# Tuning a minibinder against a Rhizobium endonuclease/exonuclease/phosphatase family protein

The target is an endonuclease/exonuclease/phosphatase family protein from Rhizobium.

Target sequence: MVEVLDPRTPQAPHVPWATLAATVDLGDIGSVLFIGTTAAWRPAAEAARERHAVAISDLDSRHRQVLPTIIAGDLNANTDAASIRYLTGRQSLDGRSVCYYDAWEIAGIEKGDTWTVANPSAADGAEQIIGHTNYHRRFDYVLVGSWNAHPNGRAEVQSAECVFDQPIDGLWPSDHYGVMVDIERQRTWRDR

Starting minibinder: MDRDRPLEFDPDFVIIFQRSDGDGSVTFFAVDPDGRIHVVTFHVDRVELLREALESLRDLRSRARVPLSPDELAAIFLREFVRER

Nothing here is measured in a lab: the structures are predicted, and each effect is judged by how a model scores the interface.

## Mutant 1

Replacing F with L at binder position 29, in strand 2, gives a superior score. F29 lies against target L26, V32 and F34, whereas leucine keeps only F34. Meanwhile, binder I37 gains contact with target L26, I29 and I183, so the smaller side chain may let its neighbor settle into this hydrophobic patch. The mutant becomes the parent sequence.

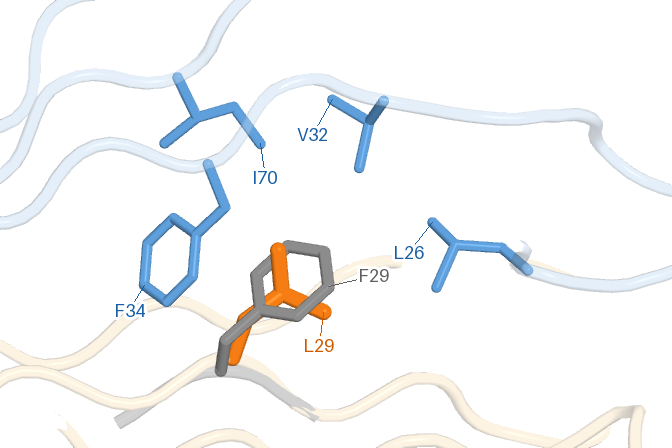
F to L at position 29 beside target L26, V32, F34 and I70, with the old side chain gray, the new one orange and target residues blue. The close-ups each come from a single predicted structure, whose polar contacts are dashed; the description keeps to bonds found in a majority of the models.

## Mutant 2

R to H at position 19 (strand 1) and I to L at 37 (strand 3) are together superior by the score. H19 grazes target W17, where arginine had no lasting contact. L37 keeps the backbone hydrogen bond to target I183 but loses isoleucine's packing against L26, I29 and I183. These contacts do not readily explain the gain. Both replacements carry forward.

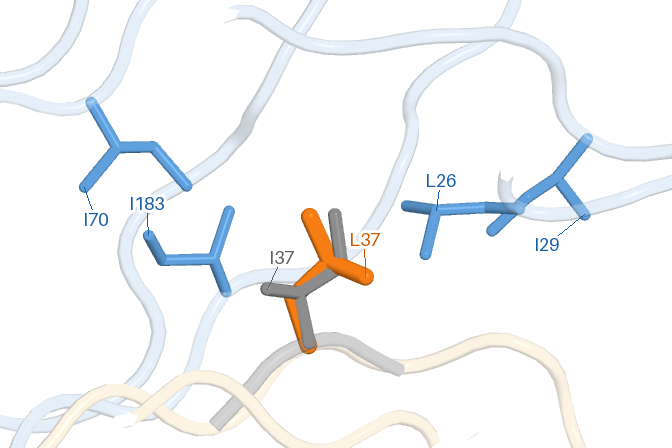
I to L at position 37, with target L26, I29, I70 and I183.

## Mutant 3

This mutant combines Q to Y at position 18 (strand 1), T to I at 41 (strand 3) and F to L at 81 (strand 4). By the score it is inferior. Tyrosine gives up glutamine's hydrogen bond to the target A18 backbone and its packing on W17 and L20. I41 adds target D140, Y141 and V142 to its contacts, while position 81 stays off the interface. The binder shifts, perhaps through the lost anchor or crowding at 41, and the parent sequence stands.

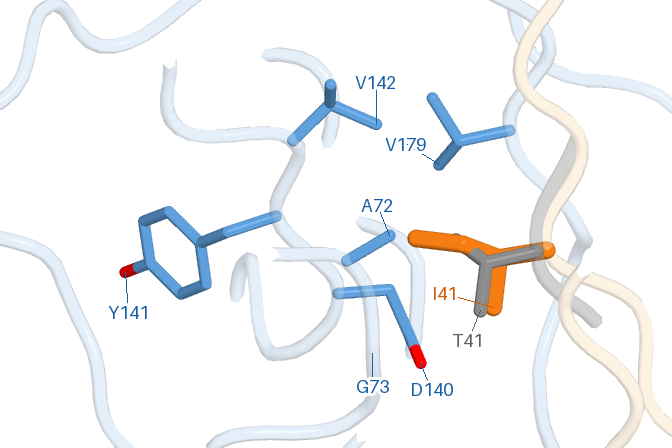
T to I at position 41, with target A72, G73, D140, Y141, V142 and V179.

## Mutant 4

P to W at loop position 11 leaves the score about level. Proline only brushes target D25 and L26, and tryptophan finds no stable partner as the pose moves. A large hydrophobic side chain presumably needs a surface to rest on. It is not kept.

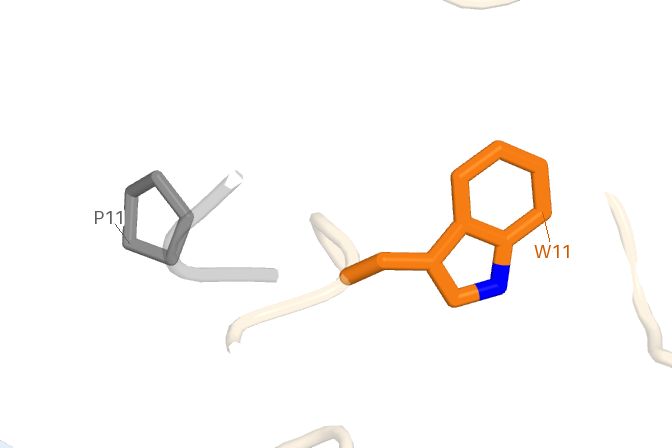
P to W at position 11, with the old binder overlaid on the new pose.

## Mutant 5

With D to K at loop position 45, the score is comparable to that of the parent sequence. The backbone hydrogen bond to target P173 persists, and lysine adds a salt bridge to D175. Charge pairs often yield little because both partners must shed water, which may apply here. The parent sequence keeps D45.

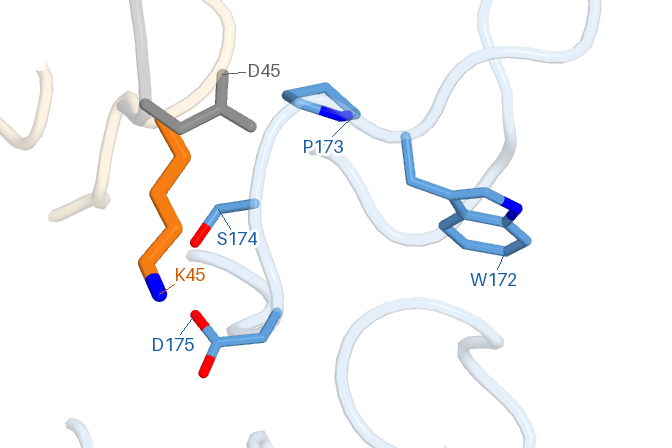
D to K at position 45, with target W172, P173, S174 and D175.

## Mutant 6

S to F at position 25 (strand 2) comes with three replacements in strand 3: G to L at 35, V to Q at 39 and H to L at 43. The score is far inferior, and the mutant is dropped. The model cannot place it reliably, so only the old contacts offer clues. S25 touches target W17, and G35 skims target I29. V39 sits against hydrophobic target I70 and V142, an unlikely home for glutamine, and leucine cannot reproduce H43's hydrogen bond to target D74. Any of these could contribute.

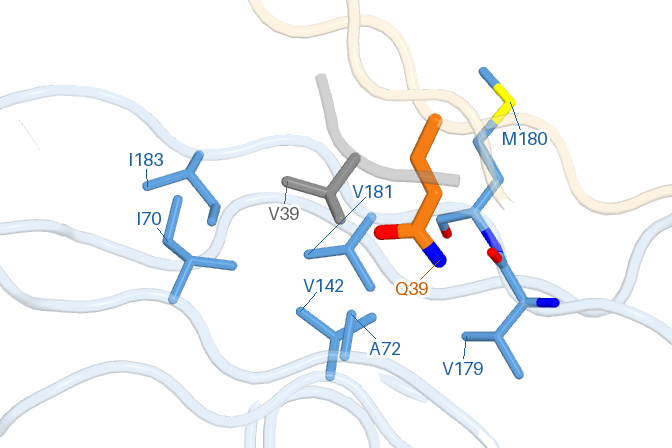
V to Q at position 39, overlaid on the earlier pose, with target I70, A72, V142 and V179 to V181.

## Mutant 7

L to F at position 29, V to L at 40, F to S at 42 and L to N at 78 prove far inferior by the score. F29 regains target L26 and V32 and adds I70, undoing the first favorable replacement. In strand 3, L40 reaches target F164 as well as M180, but S42 offers F164 much less surface than an aromatic ring does. Loop position 78 touches nothing on the target either way. The pose shifts, the blame cannot be divided, and none is retained.

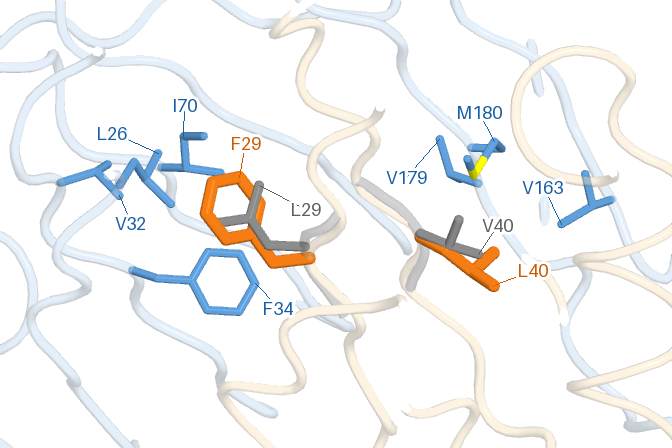
L to F at position 29 and V to L at 40, with target L26, V32, F34, I70, V163 and M180.

## Mutant 8

The score barely responds to E to Q at loop position 8 plus L to R at 60, in helix 1. Neither old residue holds the target. Q8 just reaches target V24, while R60 forms salt bridges with target E161 and D165, hydrogen-bonds to the C162 backbone and rests on V163. Arginine suits this acidic patch, yet the new contacts bring no clear benefit. The parent sequence is unchanged.

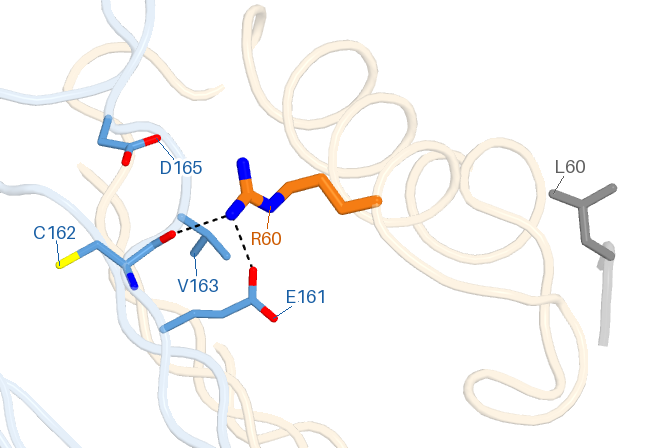
L to R at position 60, with target E161, C162, V163 and D165.

## Mutant 9

G to V at position 35 and R to Y at 36, both in strand 3, join V to R at loop position 82. The result is far inferior by the score and is discarded. V35 makes a backbone hydrogen bond to target R185, while Y36 still touches target E184 but loses the salt bridge. Position 82 remains out of contact. Valine may strain a backbone shape that glycine allows, though the contacts leave the size of the drop unexplained.

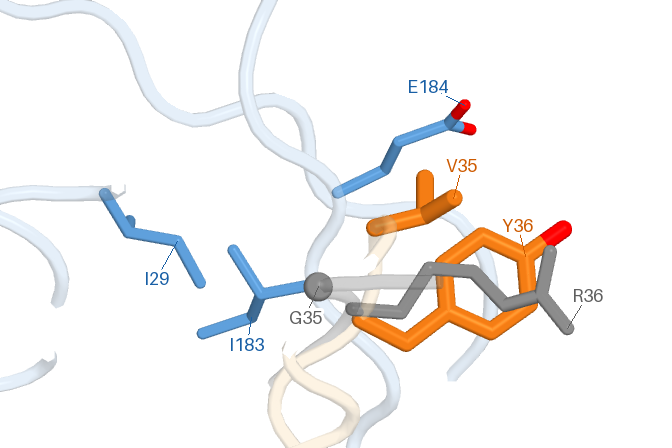
G to V at position 35 and R to Y at 36, with target I29, I183 and E184.

## Mutant 10

T to A at position 41, H to N at 43 and L to R at 60 produce a superior score. Alanine preserves the packing on target A72 and G73 and the backbone bond to V179. N43 keeps histidine's contacts with target D74 and H176 and adds a backbone hydrogen bond to S174. R60 again pairs with target E161 and D165. Since R60 brought no clear gain in mutant 8, the smaller strand residues may matter, perhaps by seating the strand more snugly. All three enter the parent sequence.

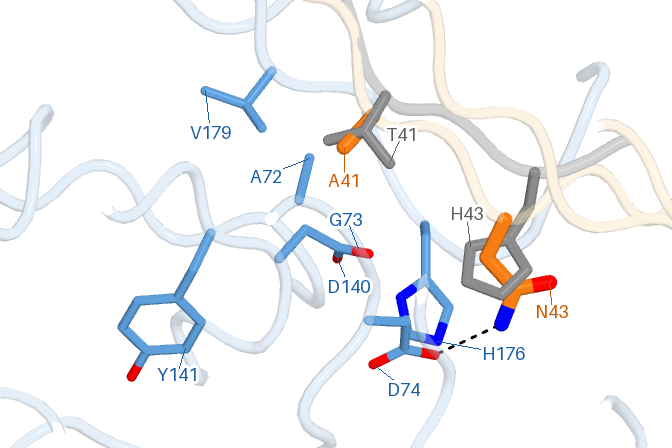
T to A at position 41 and H to N at 43, with target A72, G73, D74, H176 and V179.

## Mutant 11

Here the replacements are T to S at position 27 (strand 2), R to I at 36, D to R at 45 and S to D at 56 (helix 1). The score rates the set superior. S27 still touches target F34 and trades packing on G36 and A72 for a hydrogen bond to the A72 backbone. I36 stays against target D182 and E184 without the salt bridge, so that bridge seems dispensable. R45 turns a like-charge encounter with target D175 into a salt bridge, although lysine's similar bridge made little difference. Position 56 makes no target contact. No single replacement can take the credit, and all four are adopted.

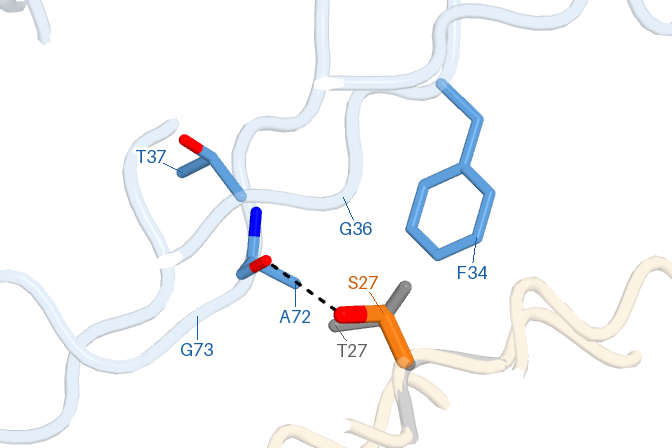
T to S at position 27, with target F34, G36, T37, A72 and G73.

## Mutant 12

F to A at position 13 (strand 1), V to D at 31 (strand 2) and A to R at loop position 64 score roughly on par with the parent sequence. D31 keeps valine's contact with target L26 and gains a salt bridge to R185, perhaps offset by placing a charge beside leucine. The other two positions do not engage the target. Nothing carries forward.

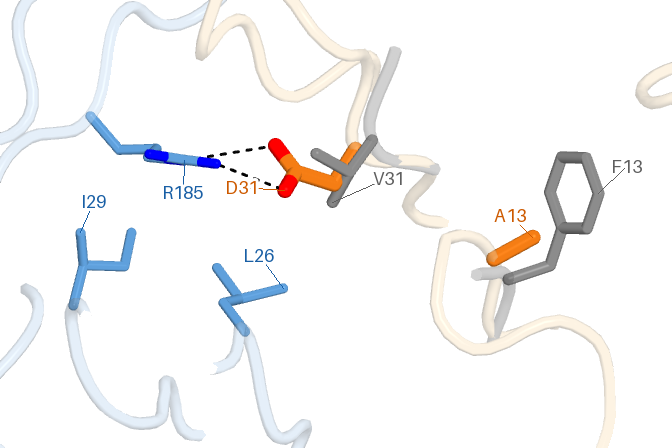
V to D at position 31 and F to A at 13, with target L26, I29 and R185.

## Mutant 13

D to I at position 2 and P to E at 6 are neither superior nor inferior by the score. Neither old residue in this N-terminal loop has a steady hold on the target. I2 now touches target A18 and E6 finds no partner, suggesting a peripheral role for this segment. The parent sequence stays.

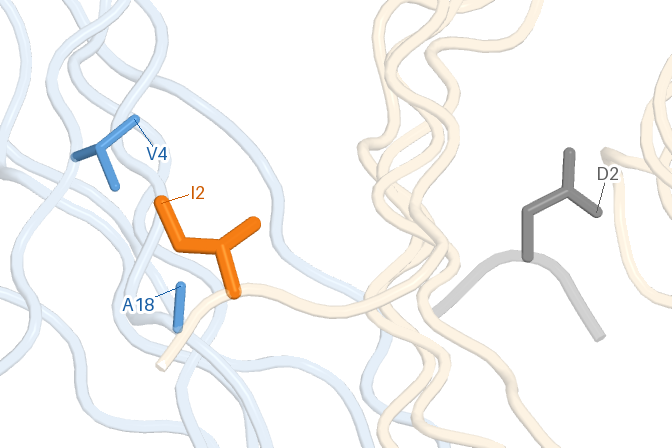
D to I at position 2, with target V4 and A18.

## Mutant 14

P to G at position 11 makes little difference to the score. Glycine lightly touches target D25, where proline now has no persistent contact. With tryptophan also neutral, this loop position appears tolerant. Proline remains.

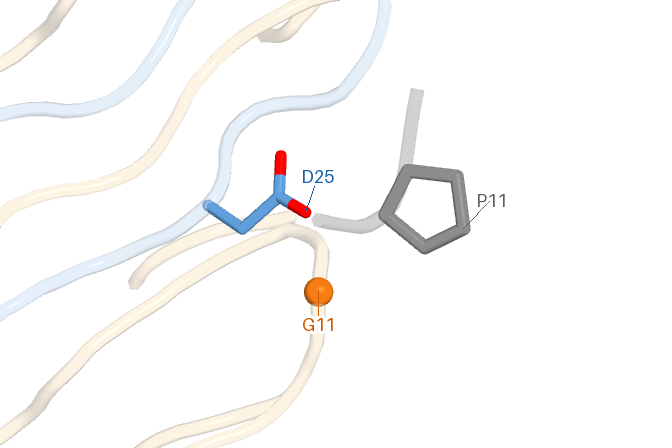
P to G at position 11, with target D25.

## Mutant 15

The combination of F to Y at position 28 (strand 2), L to Y at 37, N to G at 43 and E to F at 52 (helix 1) scores as far inferior and is set aside. No trustworthy pose emerges. In the parent sequence, F28 hardly meets target F34, L37 rests on target L26, N43 bonds to target D74, and E52 lies on target I168 near D169. Tyrosine may overfill the space at 37, and glycine has no side chain to bond with D74, but neither effect is isolated.

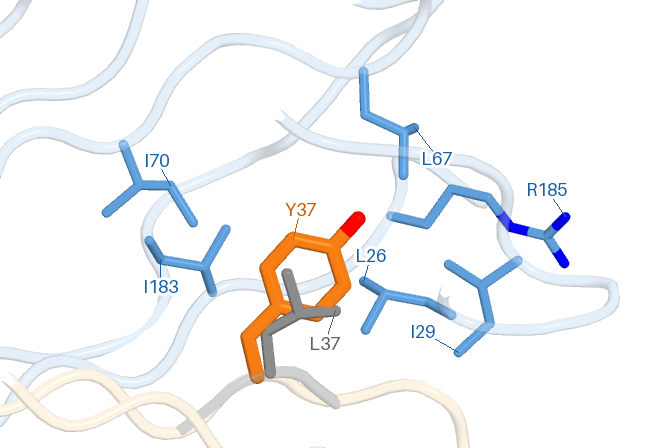
L to Y at position 37, with target L26, I29, L67, I70, I183 and R185.

## Mutant 16

Q to W at position 18, G to W at 24 (strand 2) and P to I at loop position 67 give a far inferior score. Like tyrosine before it, W18 loses glutamine's hold on target W17, A18 and L20. W24 loses glycine's faint contact with target W17, and position 67 stays clear of the target. The binder shifts, and its S20 and S25 also leave W17, suggesting that this corner cannot accommodate the added bulk. The parent sequence is retained.

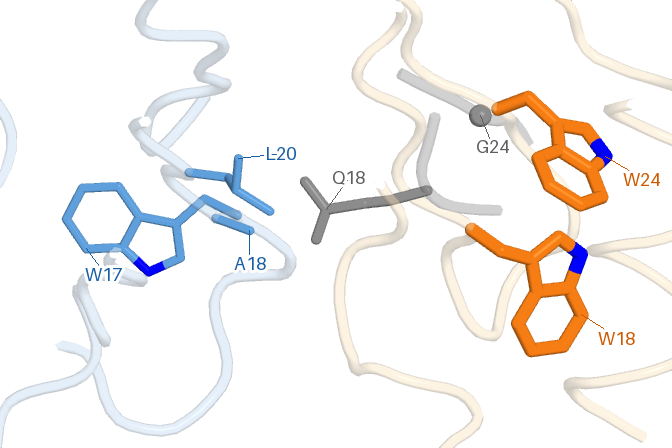
Q to W at position 18 and G to W at 24, with target W17, A18 and L20.

## What this target wants from a binder

The best design is mutant 11, which also inherits the replacements of mutants 1, 2 and 10. It is far superior to the start by the score, and its interface is predicted with confidence.

Final sequence: MDRDRPLEFDPDFVIIFQHSDGDGSVSFLAVDPDGILHVVAFNVRRVELLREALEDLRDRRSRARVPLSPDELAAIFLREFVRER

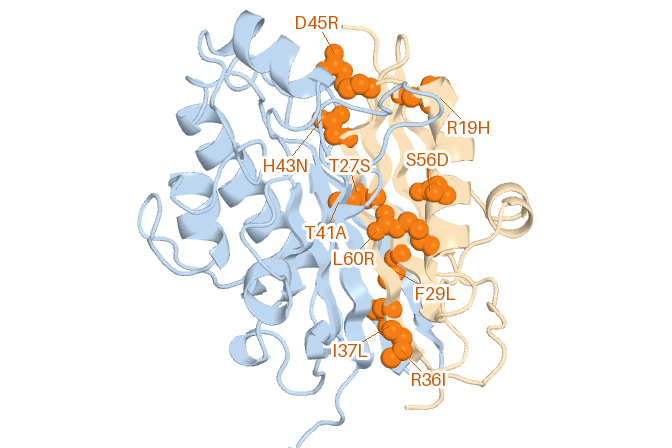
The final complex, with the target pale blue, the binder pale orange and side chains that differ from the start as orange spheres.

The predictions favor a binder whose strand 3 pairs with the target backbone, through positions 37, 39 and 41 bonding to target I183, V181 and V179. Moderately sized hydrophobic residues at binder 14, 16, 29, 37 and 39 cover target L20, V24, L26, F34, I70 and V142. Binder V40, F42 and the nonpolar face of helix 1 gather around target F164.

Near target A72 and G73, the favored design uses small residues, S27 and A41. It places hydrogen-bonding side chains at binder 18 and 43, facing the target A18 backbone and D74. Arginines at binder 45, 60 and 61 complement the target's acidic surface, although added salt bridges did not reliably raise the score.

The predictions disfavor phenylalanine at binder position 29. Less certainly, because these replacements came in groups, they argue against aromatics at 18, added bulk at 24, 25, 35, 37 or 41, polar residues at 39 or 42, and losing the hydrogen bond at 43. Fit appears to matter more than the number of contacts.